Substitutions in a minibinder against Immunity protein 8

The target was Immunity protein 8 from Bacteroidota, or possibly one domain of it.

Target sequence: MEDLIERVWEHSQNNPEGFTLNLETLRPVKFGISVAYFETQNSHDKESLEKVISHALRHEKIVGGWLNYGNGKFYFDSVRIFKNSELEEAIEFAKDNEQLKIYDLTNLKEINIAKG

Starting binder sequence: QTEEEKAFEQLVDLVNELLKKKGVEALKKVAKKNPIYAKDYEIMIEEYEKTGGKPIKAESLPEIEKNEDKMVEMMRIVQKELDAQ

Structure prediction before any mutation:
Amino acid sequence: MEDLIERVWEHSQNNPEGFTLNLETLRPVKFGISVAYFETQNSHDKESLEKVISHALRHEKIVGGWLNYGNGKFYFDSVRIFKNSELEEAIEFAKDNEQLKIYDLTNLKEINIAKG
Amino acid sequence: QTEEEKAFEQLVDLVNELLKKKGVEALKKVAKKNPIYAKDYEIMIEEYEKTGGKPIKAESLPEIEKNEDKMVEMMRIVQKELDAQ
């Protein structure tokens, strides 16, 4: 666990604009639609990163990181990856997890979740 | 299943969506506009036309090299055409 935390932390330092990392391969996830789990929201320090990694290991084994330009903080999330053909499923998962945005890794674009 | 194989299957899924929504002329346009990948898109066009317009099966295209970065770039190109008016 401690080695994995340090590897993900180091990865975040090397990718300050954002990243999506497979915890089993330690390789970037390069395609699909990334949607965060509700349980790992507001995780922006090393202590909370441990909780994010623990959640991811019990679920999809993928951690995302992103920079909030509004407050300058870097956030970590446990995420699920959907195929680009599964956009509707990704939107439903995002709504179930109270997410207002999801990220299209393939096209390098944020997708806003419309209410209703 | 390798990441390369997963990426290729997703590329085929997106190409089939383009074919369904906009027809083969949209894929021909994609091939014409993207000379680096034109040969690969043309292989897909030929398979689609050979089957009389059935969805393309990934296993029917062994000729296409399954490099992950290539597949992702090709997916991005197809998505751009899907999103065009």
């Amino acid at each position: 666990m401690e080695d994995l935390i340090e590897r993900v932390w180091e990865h975040s330092q090397n990718n300050p604009e954002g990243f999506t990392l497979n915890l089993e391969t330690l390789r970037p996830v390069k395609f699909g639609i990334s949607v965060a789990y509700f349980e790992t929201q507001n995780s922006h320090d090393k202590e909370s990163l441990e909780k994010v990694i623990s959640h991811a290991l019990r679920h999809e084994k993928i951690v995302g990181g992103w920079l909030n330009y509004g407050n300058g903080k870097f956030y970590f999330d446990s995420v699920r990856i959907f195929k680009n053909s599964e956009l509707e499923e990704a939107i439903e998962f995002a709504k179930d997890n109270e997410q207002l945005k999801i990220y299209d890794l393939t096209n390098l674009k944020e997708i806003n979740i419309a209410k209703g | 299943q390798t990441e390369e194989e997963k990426a290729f299957e997703q590329l085929v899924d997106l190409v089939n969506e383009l074919l369904k929504k906009k027809g083969v002329e949209a894929l021909k346009k994609v091939a014409k506009k993207n000379p680096i990948y034109a040969k690969d898109y043309e292989i897909m066009i030929e398979e689609y036309e050979k089957t009389g317009g059935k969805p393309i099966k990934a296993e029917s295209l062994p000729e296409i090299e399954k490099n992950e970065d290539k597949m992702v770039e090709m997916m991005r190109i197809v998505q751009k055409e899907l999103d065009a008016q």

All structures and outcomes described here were computed predictions, and none was measured in an experiment.

1. The first mutant combined K6I and A7L in helix 1 of the binder and ranked far worse than the starting design, which remained the incumbent. Binder K6 and A7 had both rested against target F31, whereas the mutant could not be placed reliably on the target. Leucine may have been too large for the space between the helix and that aromatic ring, but the effects of the two substitutions could not be separated.

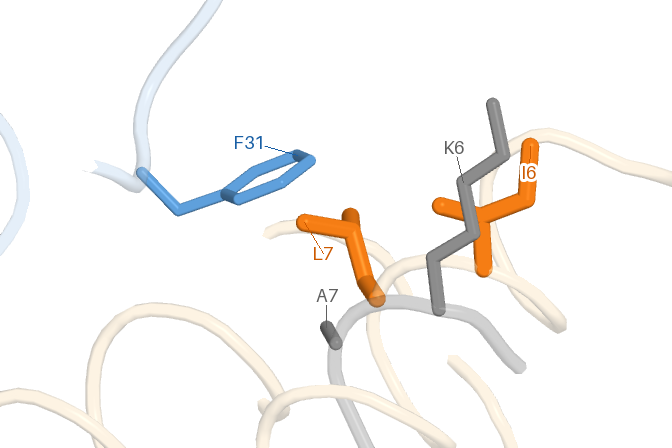
K6I and A7L beside target F31, with old side chains in gray, new ones in orange and the target residue in blue. Throughout, dashed lines are the polar contacts of just the one model drawn; the text follows the consensus of the predictions, so the two can differ.

2. The helix 1 substitution L19I left the ranking about the same and was not kept. Neither leucine nor isoleucine made a lasting contact with the target here, so an exchange between these similar hydrophobic side chains probably mattered little to the interface.

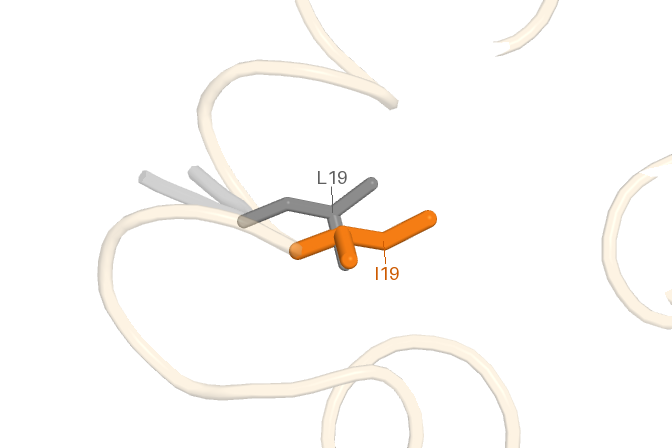
L19I on the binder, with no target residue near enough to be drawn.

3. With D69W in helix 4, the design ranked worse, and the incumbent stayed. Binder D69 had formed a salt bridge with target K30. Tryptophan is bulky and has no negative charge to offer a lysine, which may explain why the mutant had no well-defined position on the target.

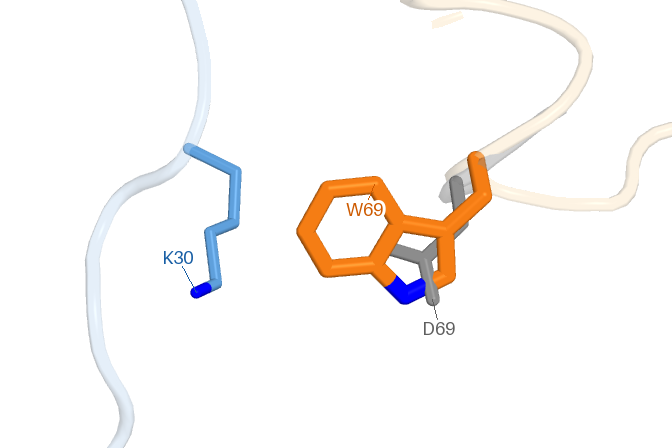
D69W shown with target K30.

4. The V72I mutant ranked about level with the incumbent and did not replace it. Binder V72, in helix 4, lay against target F31, and isoleucine kept that contact while also reaching target K30. The site apparently had room for an extra methylene group but gained little from it.

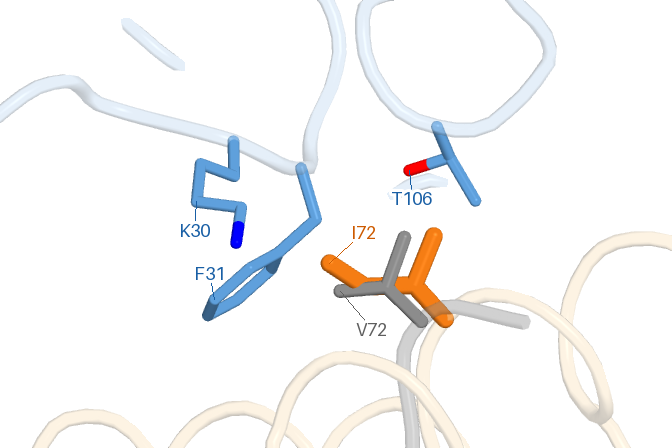
V72I shown with target K30, F31 and T106.

5. Together, A7I and Q10H ranked far worse and were discarded. In the incumbent, binder A7 touched target F31, while binder Q10, a turn along helix 1, met target F31 and K83. No dependable complex was predicted for the mutant. The branched isoleucine could have crowded the phenylalanine, or the rigid histidine ring could have fitted less well than glutamine.

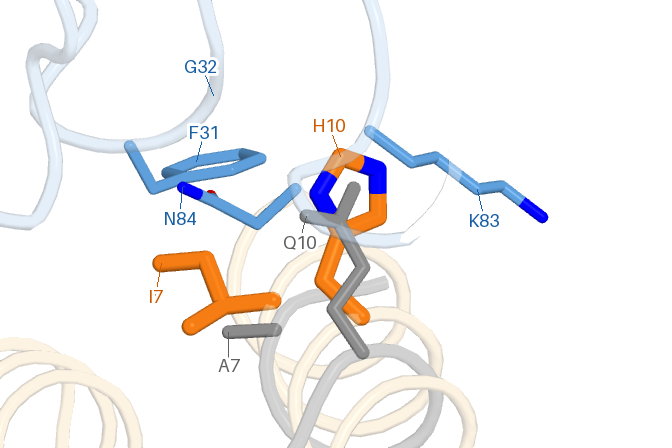
A7I and Q10H shown with target F31, G32, K83 and N84.

6. A mutant carrying A7K and D69E ranked far worse, leaving the incumbent in place. The original residues had supplied a contact with target F31 and the salt bridge to target K30, respectively, and without them the binder's placement was uncertain. Lysine is long and charged where alanine was small, and glutamate keeps aspartate's charge but holds it farther out. Either change might have spoiled the fit.

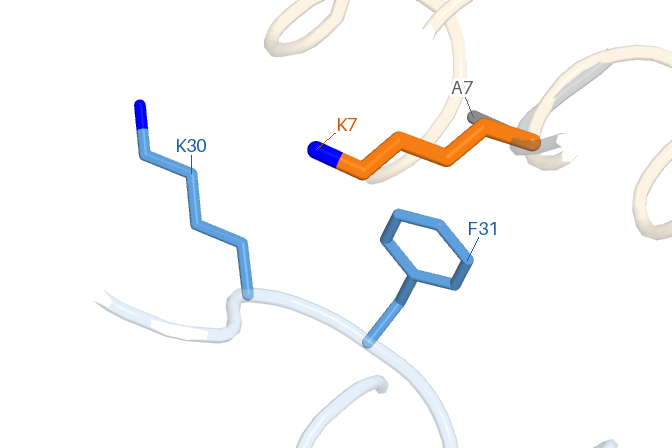
A7K, with the mutant laid onto the earlier design's pose, beside target K30 and F31.

7. The substitution E17L in helix 1 ranked better, and this mutant became the incumbent. Glutamate had made no consistent contact, whereas leucine settled against target S85. Other contacts appeared too: binder D13 formed a salt bridge with target K83, binder L14 reached target S85, and binder R76 pressed against target T106. An uncharged side chain plausibly let helix 1 sit more snugly along the target loop from K83 to S85.

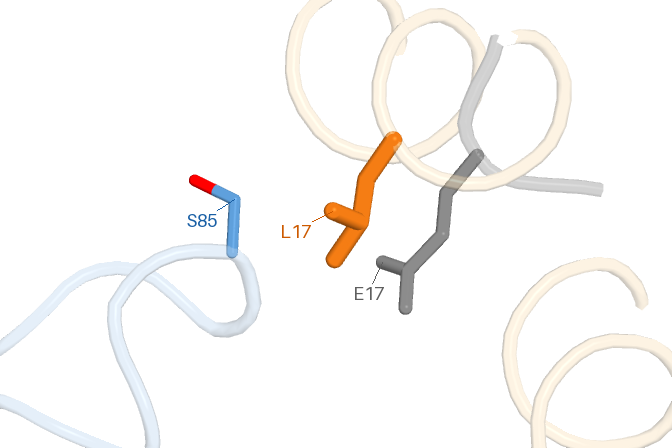
E17L shown with target S85.

8. Near the start of helix 1, E3W ranked far worse than the E17L incumbent and was dropped. Binder E3 had only grazed target F31, while tryptophan spread over target N22, T25, R27 and F31. Binder R76 also gained a contact with target L108, but binder L14 and L17 both lost target S85. The large ring may have tilted the helix, making new contacts at one end at the expense of more useful ones farther along.

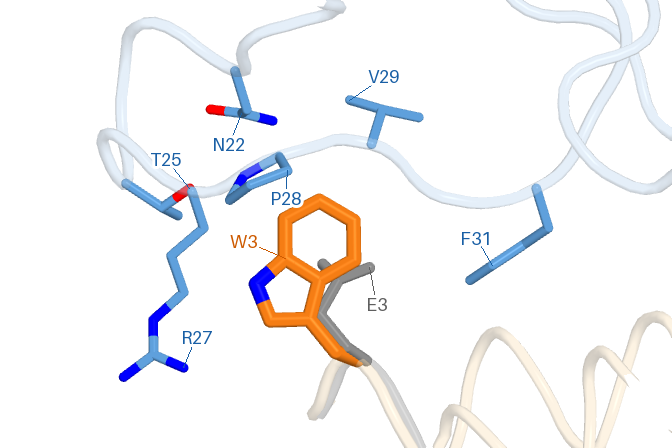
E3W shown with target N22, T25, R27, P28, V29 and F31.

9. Pairing L19I in helix 1 with E73L in helix 4 gave a mutant that ranked better, and both substitutions were carried forward. Neither position held a stable contact with the target before or after, so the contacts did not explain the gain. L19I had made little difference on the starting design, which hinted at a role for E73L, but E73L was never tested alone.

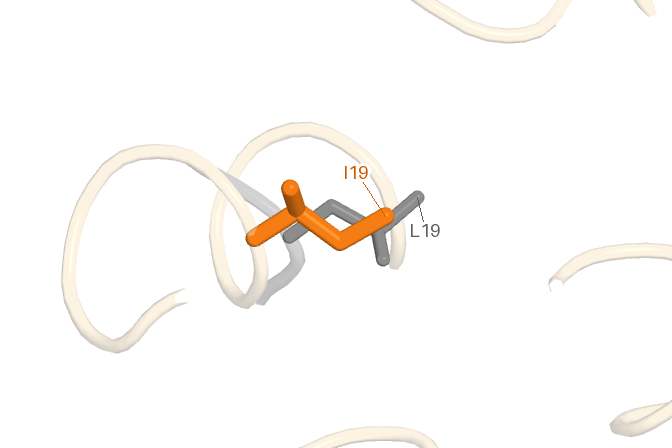
The L19I substitution, with no target residue close enough to appear.

10. The Q79F mutant ranked far worse than the new incumbent and was set aside. Binder Q79, in helix 4, had touched target N107, and phenylalanine extended this to target N84 and T106, while binder V72 picked up target K30. However, binder D13 lost its salt bridge to target K83, and binder L14 lost target N84 and S85. The ring seemed to compete with helix 1 for the same target loop.

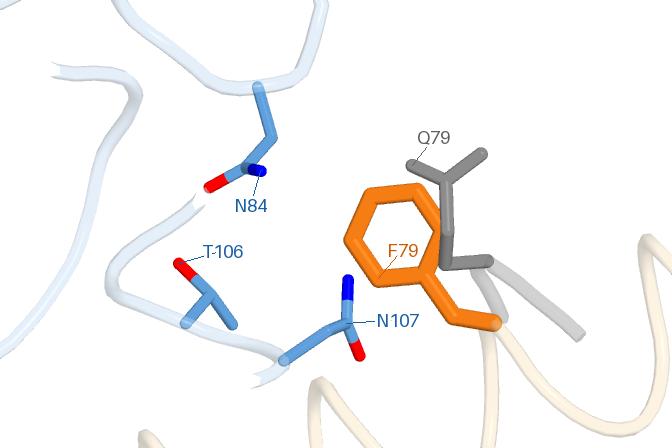
Q79F shown with target N84, T106 and N107.

11. Tried again on the current incumbent, D69W ranked far worse and was rejected. As before, it removed the aspartate that paired with target K30, and no reliable arrangement of the two proteins emerged. A loss on both backgrounds suggested that this site favored a small acidic residue, although lost charge and added bulk could not be told apart.

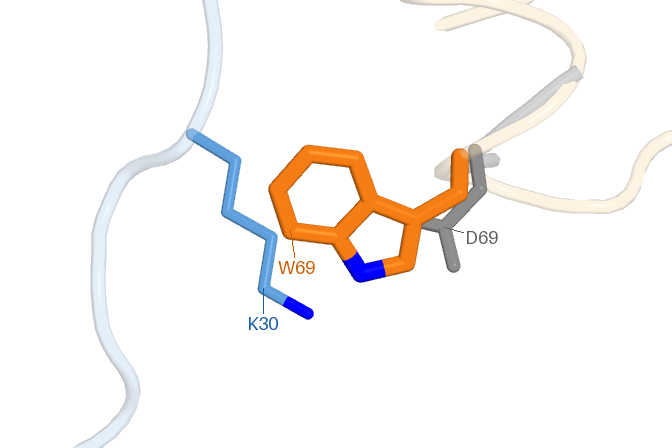
D69W on binder helix 4, beside target K30.

12. With R76L in helix 4, the mutant ranked far worse, so arginine stayed. Binder R76 had donated a hydrogen bond to the backbone of target T106 and lain along target T106, N107 and L108. Leucine is shorter, and its side chain cannot form hydrogen bonds. The loss of that anchor was a likely reason why the mutant found no settled position.

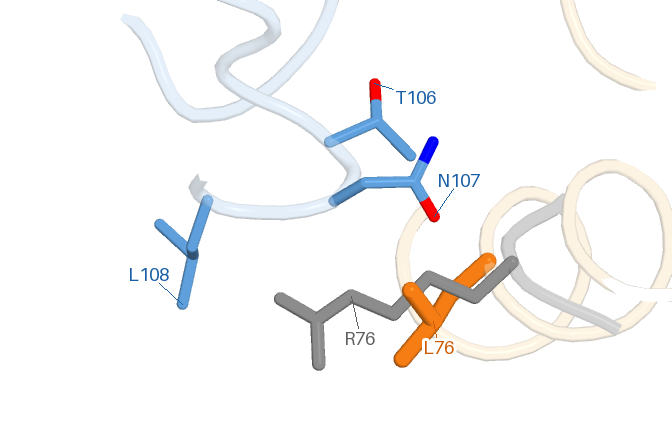
R76L shown with target T106, N107 and L108.

13. The helix 1 substitutions A7T and L14V together ranked far worse, and neither was kept. Binder A7 had met target F31, and binder L14 had met target N84 and S85, but the mutant complex was too uncertain to read. Threonine and valine both branch next to the backbone and suit helices less well than the residues they replaced, so either could have disturbed the helix or its fit.

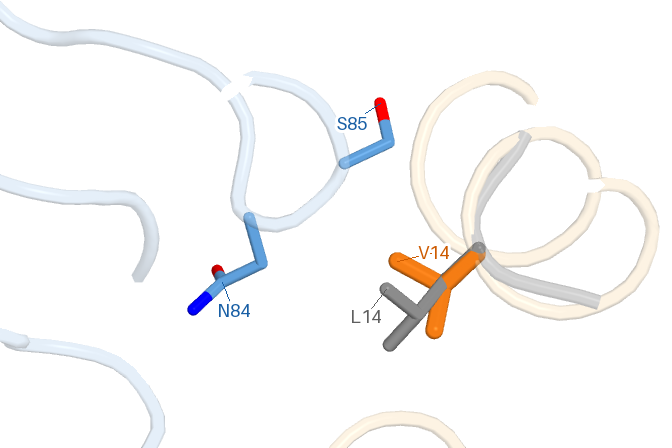
L14V, with the mutant laid onto the earlier design's pose, beside target N84 and S85.

14. The M75Y mutant ranked far worse, and the incumbent stood. Binder M75, in helix 4, had spanned target F31 and T106, whereas the tyrosine version could not be positioned with any certainty. A flexible methionine can bend into a gap between loops, and this gap probably could not accommodate a rigid ring with a polar tip.

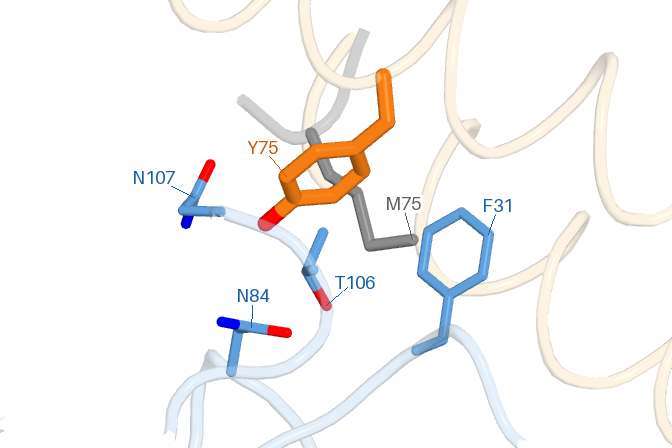
M75Y shown with target F31, N84, T106 and N107.

15. With Q10D in helix 1, the design ranked better and took over as the incumbent. Aspartate touched target F31 and K83 just as glutamine had, and binder M75 lost its contact with target T106. The contacts alone therefore did not account for the gain. A negative charge near target K83 may have helped, although no salt bridge was predicted for binder D10.

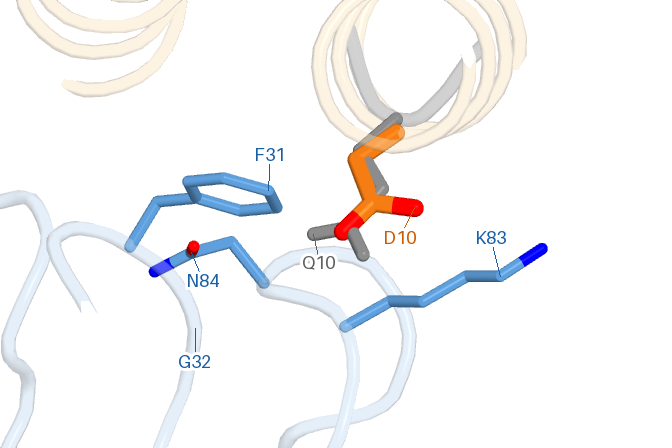
Q10D shown with target F31, G32, K83 and N84.

16. The substitution L14M ranked far worse and was not adopted. Methionine touched target N84 and S85, as leucine had, so the contacts offered no explanation. Leucine's particular shape may have filled this site better than a longer, more flexible chain.

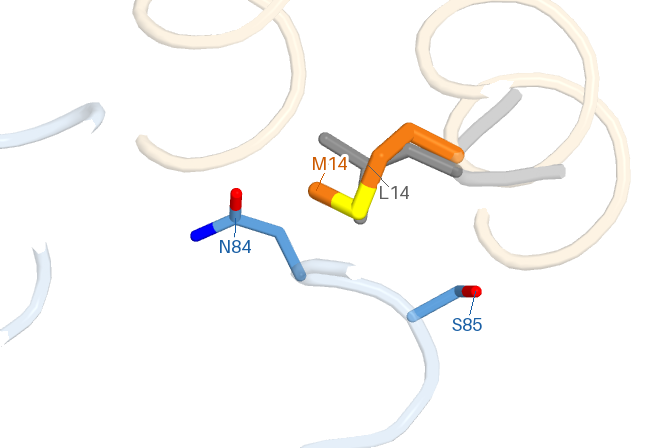
L14M shown with target N84 and S85.

17. Combining R76Y and Q79Y in helix 4 produced a mutant that ranked far worse, and the incumbent was retained. Binder R76 had hydrogen-bonded to the backbone of target T106 and touched target T106 and N107, and binder Q79 had also met target N107. The tyrosine pair gave no trustworthy model of the complex. Crowding by the rings and loss of the hydrogen bond were both plausible causes.

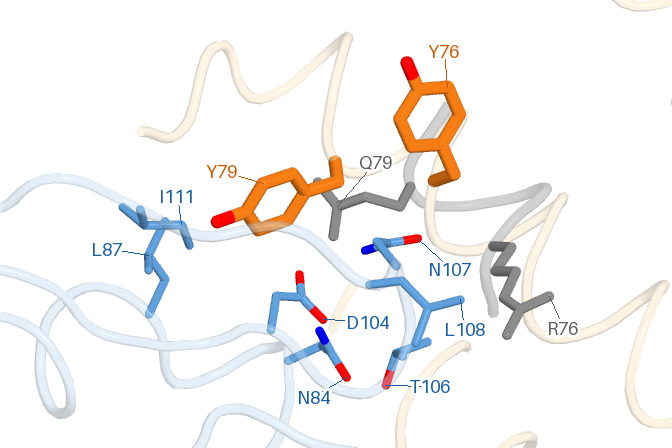
R76Y and Q79Y shown with target N84, L87, D104, T106, N107, L108 and I111.

The best design overall was mutant 15, which carried Q10D, E17L, L19I and E73L. It ranked far better than the starting design, and its interface was predicted with confidence.

Final binder sequence: QTEEEKAFEDLVDLVNLLIKKKGVEALKKVAKKNPIYAKDYEIMIEEYEKTGGKPIKAESLPEIEKNEDKMVLMMRIVQKELDAQ

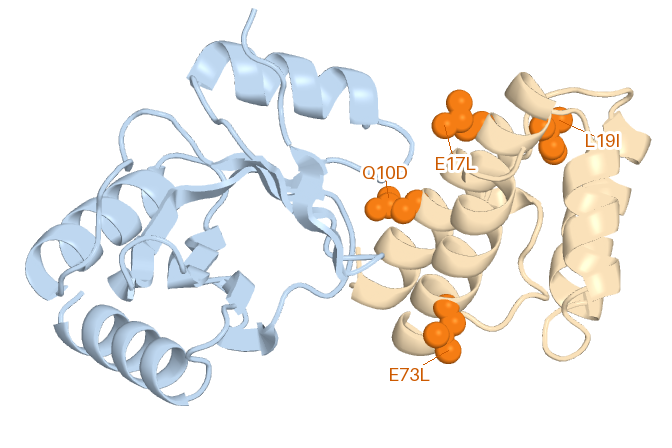
The whole final complex, with the target in pale blue, the binder in pale orange and the side chains that differ from the start as orange spheres.

The predictions favored a binder that laid helices 1 and 4 across three loop segments of the target. At the first, target F31 was surrounded by binder A7, D10, E68, V72 and M75, while target K30 touched binder E68 and formed a salt bridge with binder D69. On the binder side, the preferred residues were aspartate at 69, valine or isoleucine at 72, and flexible methionine at 75. Small alanine appeared safest at 7, although its replacements were only tested alongside other substitutions.

Along target K83 to S85, the predictions favored acidic binder residues at 10 and 13 near the lysine, with leucines at 14 and 17 against the rest of the loop. At target T106 and N107, they favored long polar side chains: binder R76, with its hydrogen bond to the target backbone, and binder Q79. Away from the interface, binder I19 and L73 were favored as a pair.

The clearest thing to avoid was added aromatic bulk at binder positions 3, 69, 75 and 79. The predictions also went against replacing binder R76 or L14, even when leucine gave way to the similar methionine. Extra contacts did not by themselves improve predicted binding, and the mutants that gained them while losing contacts with target K83 to S85 ranked far worse.